The binder covers a helix on a Nitrosomonas toxin, together with the neighboring strand and short loop at the toxin's N-terminus. This surface mixes aromatic side chains with charged and polar ones.

Target sequence: MPRFIVAPRAREDIKKIGRYTRKKWGGKQSDKYLRGLEQRFQWLTDNPRIGSNRDEIKEGYHSFLYEKHTVFYTVTTNGDVNIIGIVGPGQSLNKYFN

Starting nanobody: QVQLVETGGGLVQAGGSLRLSCVASGGTFSSYNMGWFRQAPGKERDFVAGISWDGDNTYYQDSVKGRFTISRDNAKNTVYLQMNSLKPEDTAVYYCKATLWRRGDVYTAKSVWGRGTLVTVSS

A model of the two together, with the target as the first chain:
């Protein structure tokens, strides 16, 4: 049975994205953006290899681009997806992970 | 419980086109993410294309992007796969999948598969 978890740090990232997008474009556009992001997580469980290998950050890490944000995730041996972080424009990957 | 029936498979020459249909019954079709998968002989079942319940998001495997188009008609409880520029490597049994996601601390899904429809692409 397909499953995914949004880790605590990624949940905070989503909240920040929601606040930013709500301020910039209003609640309707923010909600649409966040629903699209969640649907991308859902589709990831059907094809977890769709993302790029990011072992240079940490072994087992993968990433994919959703609009302006890069989503980082891992896949368990059972095929479960763990969304570990979401990095936006203007953020340094080095600072985010280090 | 949702049931899925695929139609539209058949034999087609390379470069040709086919349109697959998947008709859903026995559920609330508009709540389901829909997808197409395919399985060639001796291979694992692979993702081909997906479409969100509201139709706003579509997804494609790289090898079919630009050639295949997924769409849905919620009034007809049907999802389609338009396959253009077909190649022999597209030969497979094509399966329709309906997926209903449940939000929670852990997101979980229940899925239903169709019986499949055979597509054969000859050179």
């Amino acid at each position: 049975m397909p499953r995914f978890i949004v880790a605590p740090r990624a949940r905070e990232d989503i909240k920040k994205i929601g606040r930013y997008t709500r301020k910039k474009w209003g609640g309707k556009q923010s909600d649409k953006y966040l629903r699209g992001l969640e649907q991308r997580f859902q589709w990831l469980t059907d094809n977890p290899r769709i993302g790029s290998n990011r072992d240079e950050i940490k072994e087992g890490y993968h990433s994919f681009l959703y609009e302006k944000h890069t989503v980082f995730y891992t896949v368990t041996t059972n095929g479960d997806v763990n969304i570990i972080g979401i990095v936006g424009p203007g953020q340094s990957l080095n600072k985010y992970f280090n | 419980q949702v049931q899925l029936v695929e139609t539209g498979g058949g034999l087609v020459q390379a470069g040709g086109s086919l349109r697959l249909s998947c008709v859903a019954s026995g559920g609330t079709f508009s709540s389901y993410n829909m997808g197409w998968f395919r399985q060639a002989p001796g291979k694992e079942r692979d993702f081909v294309a997906g479409i969100s319940w509201d139709g706003d998001n579509t997804y494609y495997q790289d090898s079919v992007k630009g050639r295949f188009t997924i769409s849905r008609d919620n009034a007809k409880n049907t999802v389609y796969l338009q396959m253009n520029s077909l190649k022999p490597e597209d030969t497979a049994v094509y399966y329709c999948k309906a997926t209903l996601w449940r939000r929670g601390d852990v997101y979980t899904a229940k899925s239903v598969w169709g019986r499949g429809t055979l597509v054969t692409v000859s050179s």

All structures and binding effects here are computed with a model, and none is measured. Residues are numbered sequentially along each chain, not by an antibody scheme. Each candidate makes replacements in the template, the best nanobody so far.

## Candidate 1: S52W

What does S52W in CDR2 do? Computed binding goes down. Serine only grazes target Q39 and W43, while tryptophan rests against Q39 and Q42. However, binder F37 loses target D46 and binder W101 loses target P2, suggesting that the large ring shifts the whole nanobody.

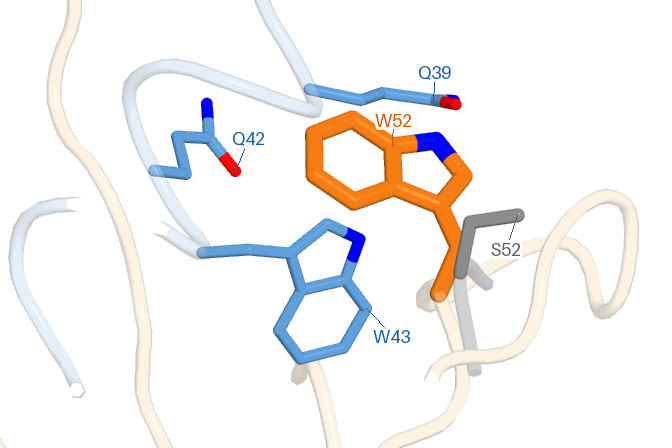
S52W beside target Q39, Q42 and W43, with the old side chain gray, the new one orange and target residues blue. The close-ups each come from a single predicted structure, whose polar contacts are dashed; a bond that most other predictions lack is treated as absent in the text.

## Candidate 2: G50I

How does G50I in CDR2 fare? The modelled interface deteriorates sharply. Glycine lies just within reach of target W43, and with isoleucine the binder cannot be placed reliably. There is probably too little room for a branched side chain.

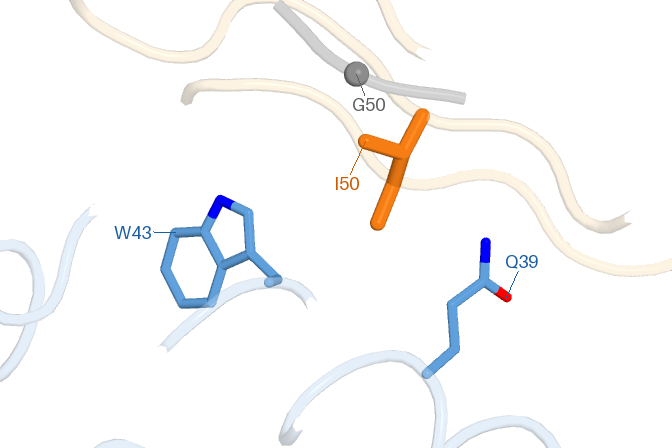
G50I with target Q39 and W43.

## Candidate 3: N57F

What follows from N57F in CDR2? Predicted binding is improved, and this becomes the template. Asparagine hydrogen-bonds to target Q39, whereas phenylalanine lies along the helix against K32, R35, G36, Q39 and W43. Target G36 has no side chain, which likely leaves a shallow hollow for the ring.

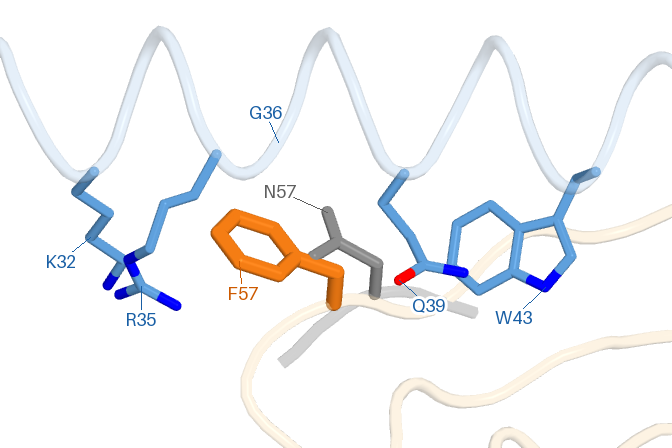
N57F with target K32, R35, G36, Q39 and W43.

## Candidate 4: Y107L and A109V

What if CDR3 takes both Y107L and A109V? The pair is predicted to be strongly deleterious. In the template, binder Y107 and A109 form backbone hydrogen bonds with target F4 and P2 respectively, and the tyrosine rests on F4 and E38. The candidate has no dependable docked structure, and neither replacement can be blamed alone.

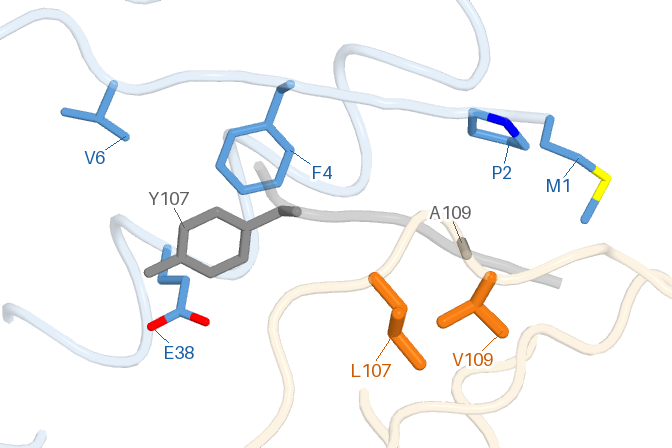
Y107L and A109V laid onto the template's pose, with target M1, P2, F4, V6 and E38.

## Candidate 5: K110R

What is the effect of K110R in CDR3? Computed binding goes down steeply. Lysine lies against target M1, which arginine hardly reaches. Binder F37 also loses target D46, and target R35 loses both its salt bridge to binder D56 and its contact with binder F57. The local contacts do not explain such distant effects.

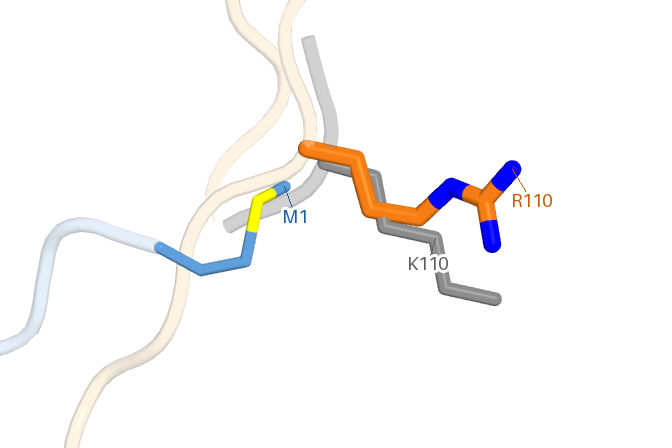
K110R with target M1.

## Candidate 6: W53G

How does the complex respond to W53G in CDR2? The modelled interface improves, and the replacement is kept. Neither residue touches the target consistently, so contacts offer no explanation. Glycine may let the loop settle more comfortably.

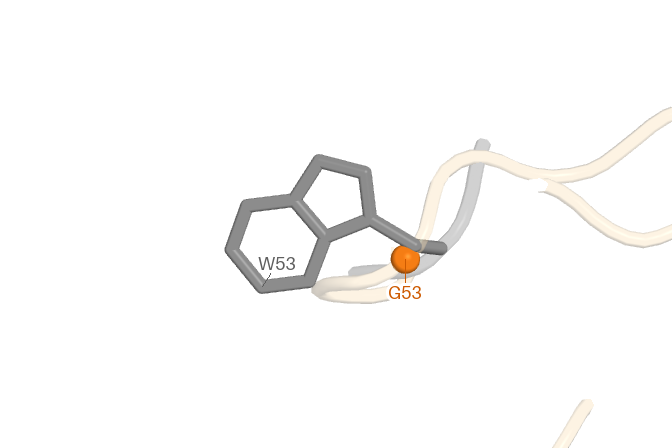
W53G, with no target residue near enough to draw.

## Candidate 7: Y107W and S111T

What do Y107W and S111T in CDR3 do together? They are predicted to be beneficial, and both enter the template. Tryptophan retains tyrosine's backbone hydrogen bond to target F4 and its packing against F4 and E38. Threonine brushes target P2, whereas serine has no lasting contact. The broader ring may cover more surface, but the two contributions cannot be separated.

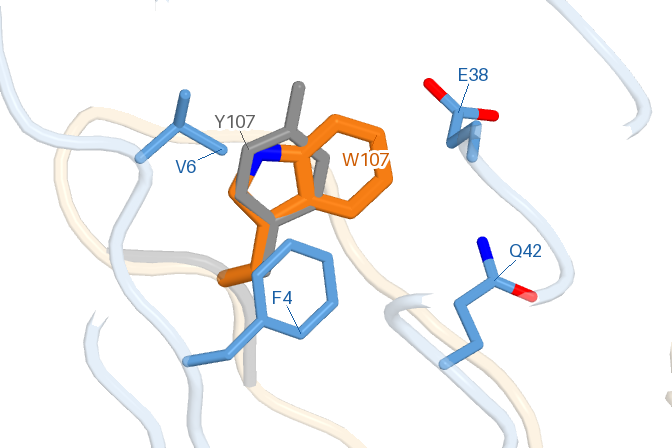
Y107W with target F4, V6, E38 and Q42.

## Candidate 8: D54W and W107M

What comes of D54W in CDR2 with W107M in CDR3? Predicted binding is reduced. Binder D54 forms a salt bridge with target R35, while tryptophan there finds no steady partner. Methionine keeps the contacts with target F4 but loses E38, and binder W101 loses target R3. Either replacement could be responsible.

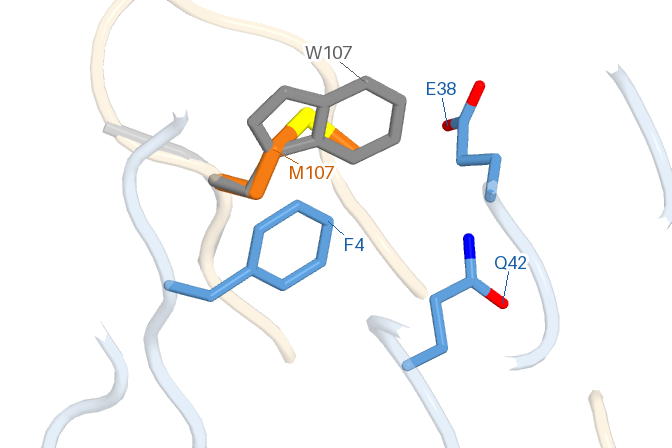
W107M with target F4, E38 and Q42.

## Candidate 9: F57N

What happens when F57N restores the starting residue? Computed binding goes down. Asparagine touches target Q39 and W43 but gives up the ring's contacts with K32, R35 and G36. The salt bridges from binder D54 and D56 to target R35 also vanish, so the ring may help position the loop.

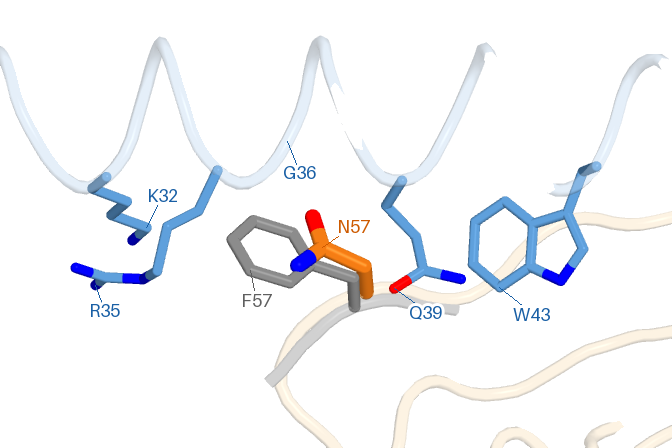
F57N with target K32, R35, G36, Q39 and W43.

## Candidate 10: N33L and G50F

How does N33L in CDR1 combine with G50F in CDR2? The pair is predicted to destabilize the complex greatly. Leucine cannot make asparagine's hydrogen bonds to target Q39 and Q42, and only skims Q42. Phenylalanine meets target W43 more fully than glycine does, but binder F37 loses target D46. Lost hydrogen bonds and crowding may both contribute.

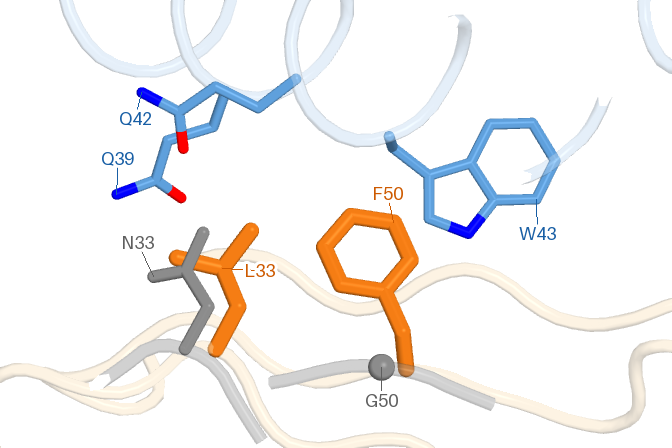
N33L and G50F with target Q39, Q42 and W43.

## Candidate 11: F57H and Y59R

What results from F57H and Y59R in CDR2? The modelled interface deteriorates markedly. Both new residues contact only target W43, so position 57 gives up K32, R35, G36 and Q39, and position 59 gives up R40. Both salt bridges to target R35 go, as does binder N33's hydrogen bond to Q39. Arginine may be unwelcome near the positive target R40, though its effect is not isolated.

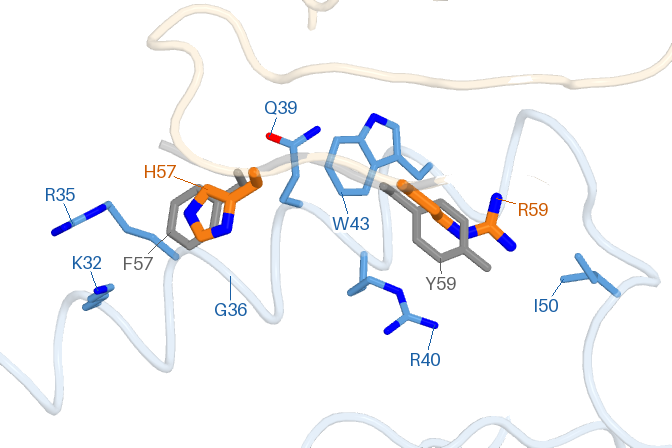
F57H and Y59R with target residues including R35, G36, Q39, R40 and W43.

## Candidate 12: F57L

Where does F57L leave the design? Predicted binding is reduced. Leucine reaches target Q39 and W43 but misses K32, R35 and G36, and a new contact between binder Y59 and target I50 does not compensate. This patch seems to need a flat ring as well as hydrophobicity.

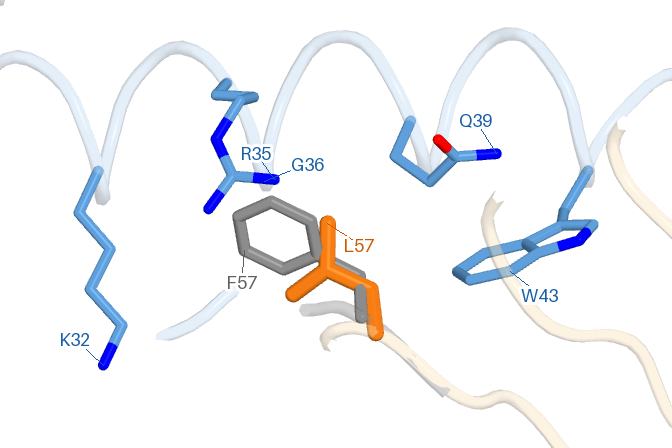
F57L with target K32, R35, G36, Q39 and W43.

## Candidate 13: W101I

What does W101I in CDR3 bring? It is predicted to be highly deleterious. Tryptophan spans target P2, R3 and F4 on one side and Q42 and T45 of the helix on the other. Isoleucine is presumably too small to bridge them, and no reliable binding mode emerges.

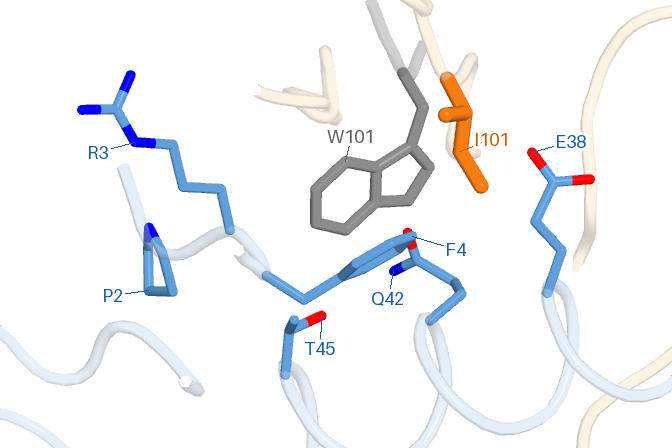
W101I with target P2, R3, F4, E38, Q42 and T45.

## Candidate 14: D54Y and F57H

What if CDR2 carries D54Y and F57H? Computed binding goes down. Tyrosine forfeits aspartate's salt bridge to target R35 and gains no steady contact. Histidine keeps target G36 and Q39 but loses K32 and R35. Both withdraw from R35, a plausible shared cause.

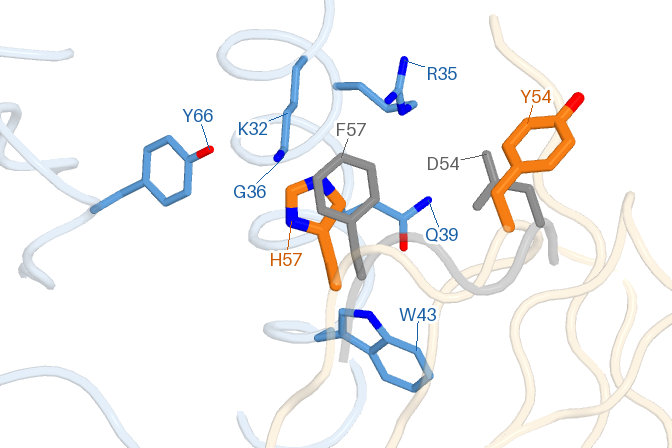
D54Y and F57H with target K32, R35, G36, Q39, W43 and Y66.

## Candidate 15: N33L

How does N33L behave alone? The modelled interface deteriorates. Hydrogen bonds to target Q39 and Q42 give way to packing against Q42 and W43, apparently a poor trade even with binder T111 settling onto target P2. The drop is smaller than in candidate 10, implying that G50F adds its own cost there.

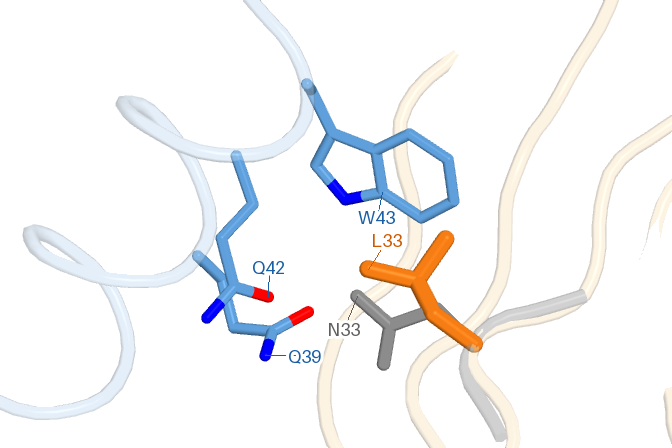
N33L with target Q39, Q42 and W43.

## Candidate 16: Y59L and W101I

What about Y59L in CDR2 alongside W101I in CDR3? Predicted binding is greatly reduced. The template's Y59 covers target R40 and W43 and its W101 joins strand to helix, but this candidate's placement is uncertain. W101I alone already causes a large drop, so little is learned about Y59L.

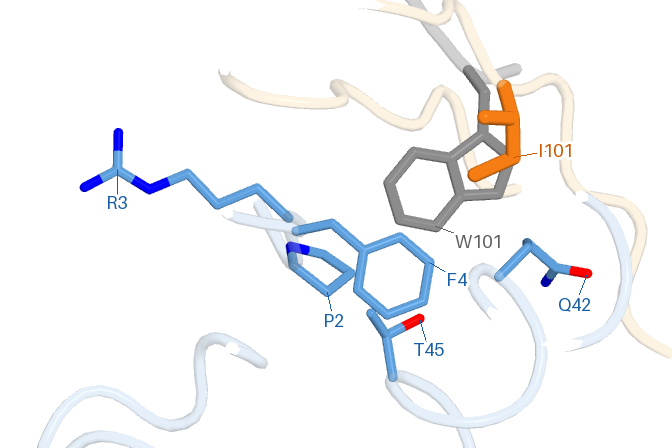
W101I with target P2, R3, F4, Q42 and T45.

## Candidate 17: T58V

How does T58V in CDR2 affect the complex? It is predicted to be roughly neutral, and the template stays. The two side chains are similar in shape and neither steadily engages the target, which probably explains the indifference.

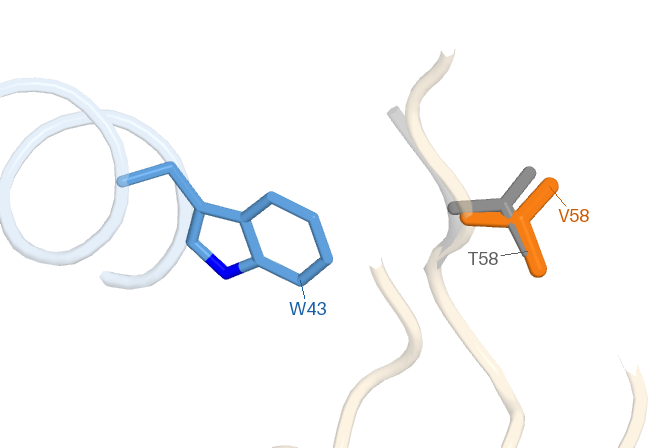
T58V with target W43.

## Candidate 18: D105W

What does D105W in CDR3 do? Computed binding goes down. Aspartate lightly touches target I5, while tryptophan leans on target R11. The contacts do not explain the loss, but they show that a new contact need not help.

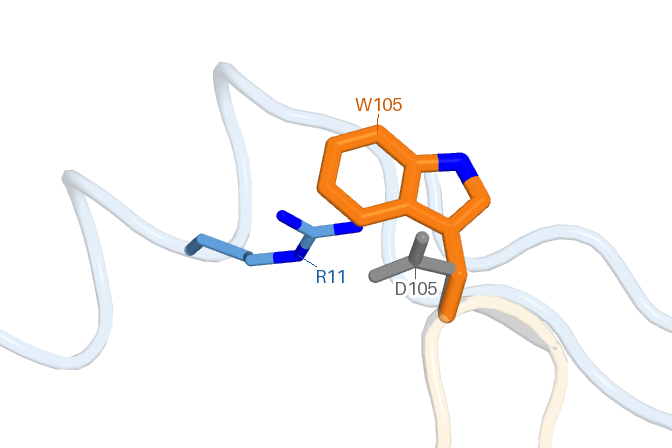
D105W with target R11.

## The best design and what the target favors

Candidate 7 is best overall. It carries W53G, N57F, Y107W and S111T, and its confidently modelled interface is greatly improved over the start.

Final sequence: QVQLVETGGGLVQAGGSLRLSCVASGGTFSSYNMGWFRQAPGKERDFVAGISGDGDFTYYQDSVKGRFTISRDNAKNTVYLQMNSLKPEDTAVYYCKATLWRRGDVWTAKTVWGRGTLVTVSS

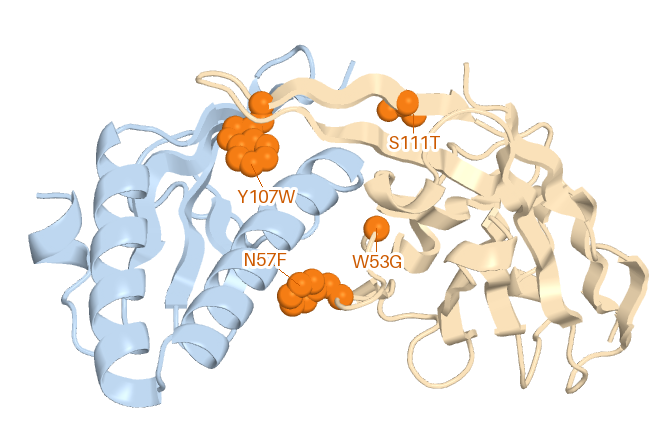
The final complex, with the target pale blue, the binder pale orange and side chains that differ from the start as orange spheres.

The predictions favor two aromatic anchors on the binder: W101 between the target's strand and helix, and F57 over target G36. Binder W107 and A109 pair through their backbones with target F4 and P2, and binder Y59 covers target R40 and W43. Aromatics also appear preferable at 59 and 107, although those positions change only in pairs.

Around these anchors, the modelled interface favors matched polar groups. Binder N33 hydrogen-bonds to target Q39 and Q42, and the acidic D54 and D56 meet target R35. Binder K97 and R103 form salt bridges with target D46 and E38, though neither is varied.

The predictions also favor glycine at binder positions 50 and 53 and lysine over arginine at 110. They argue against bulk at 50, 52 or 105, leucine at 33, and trading either anchor ring for an aliphatic side chain.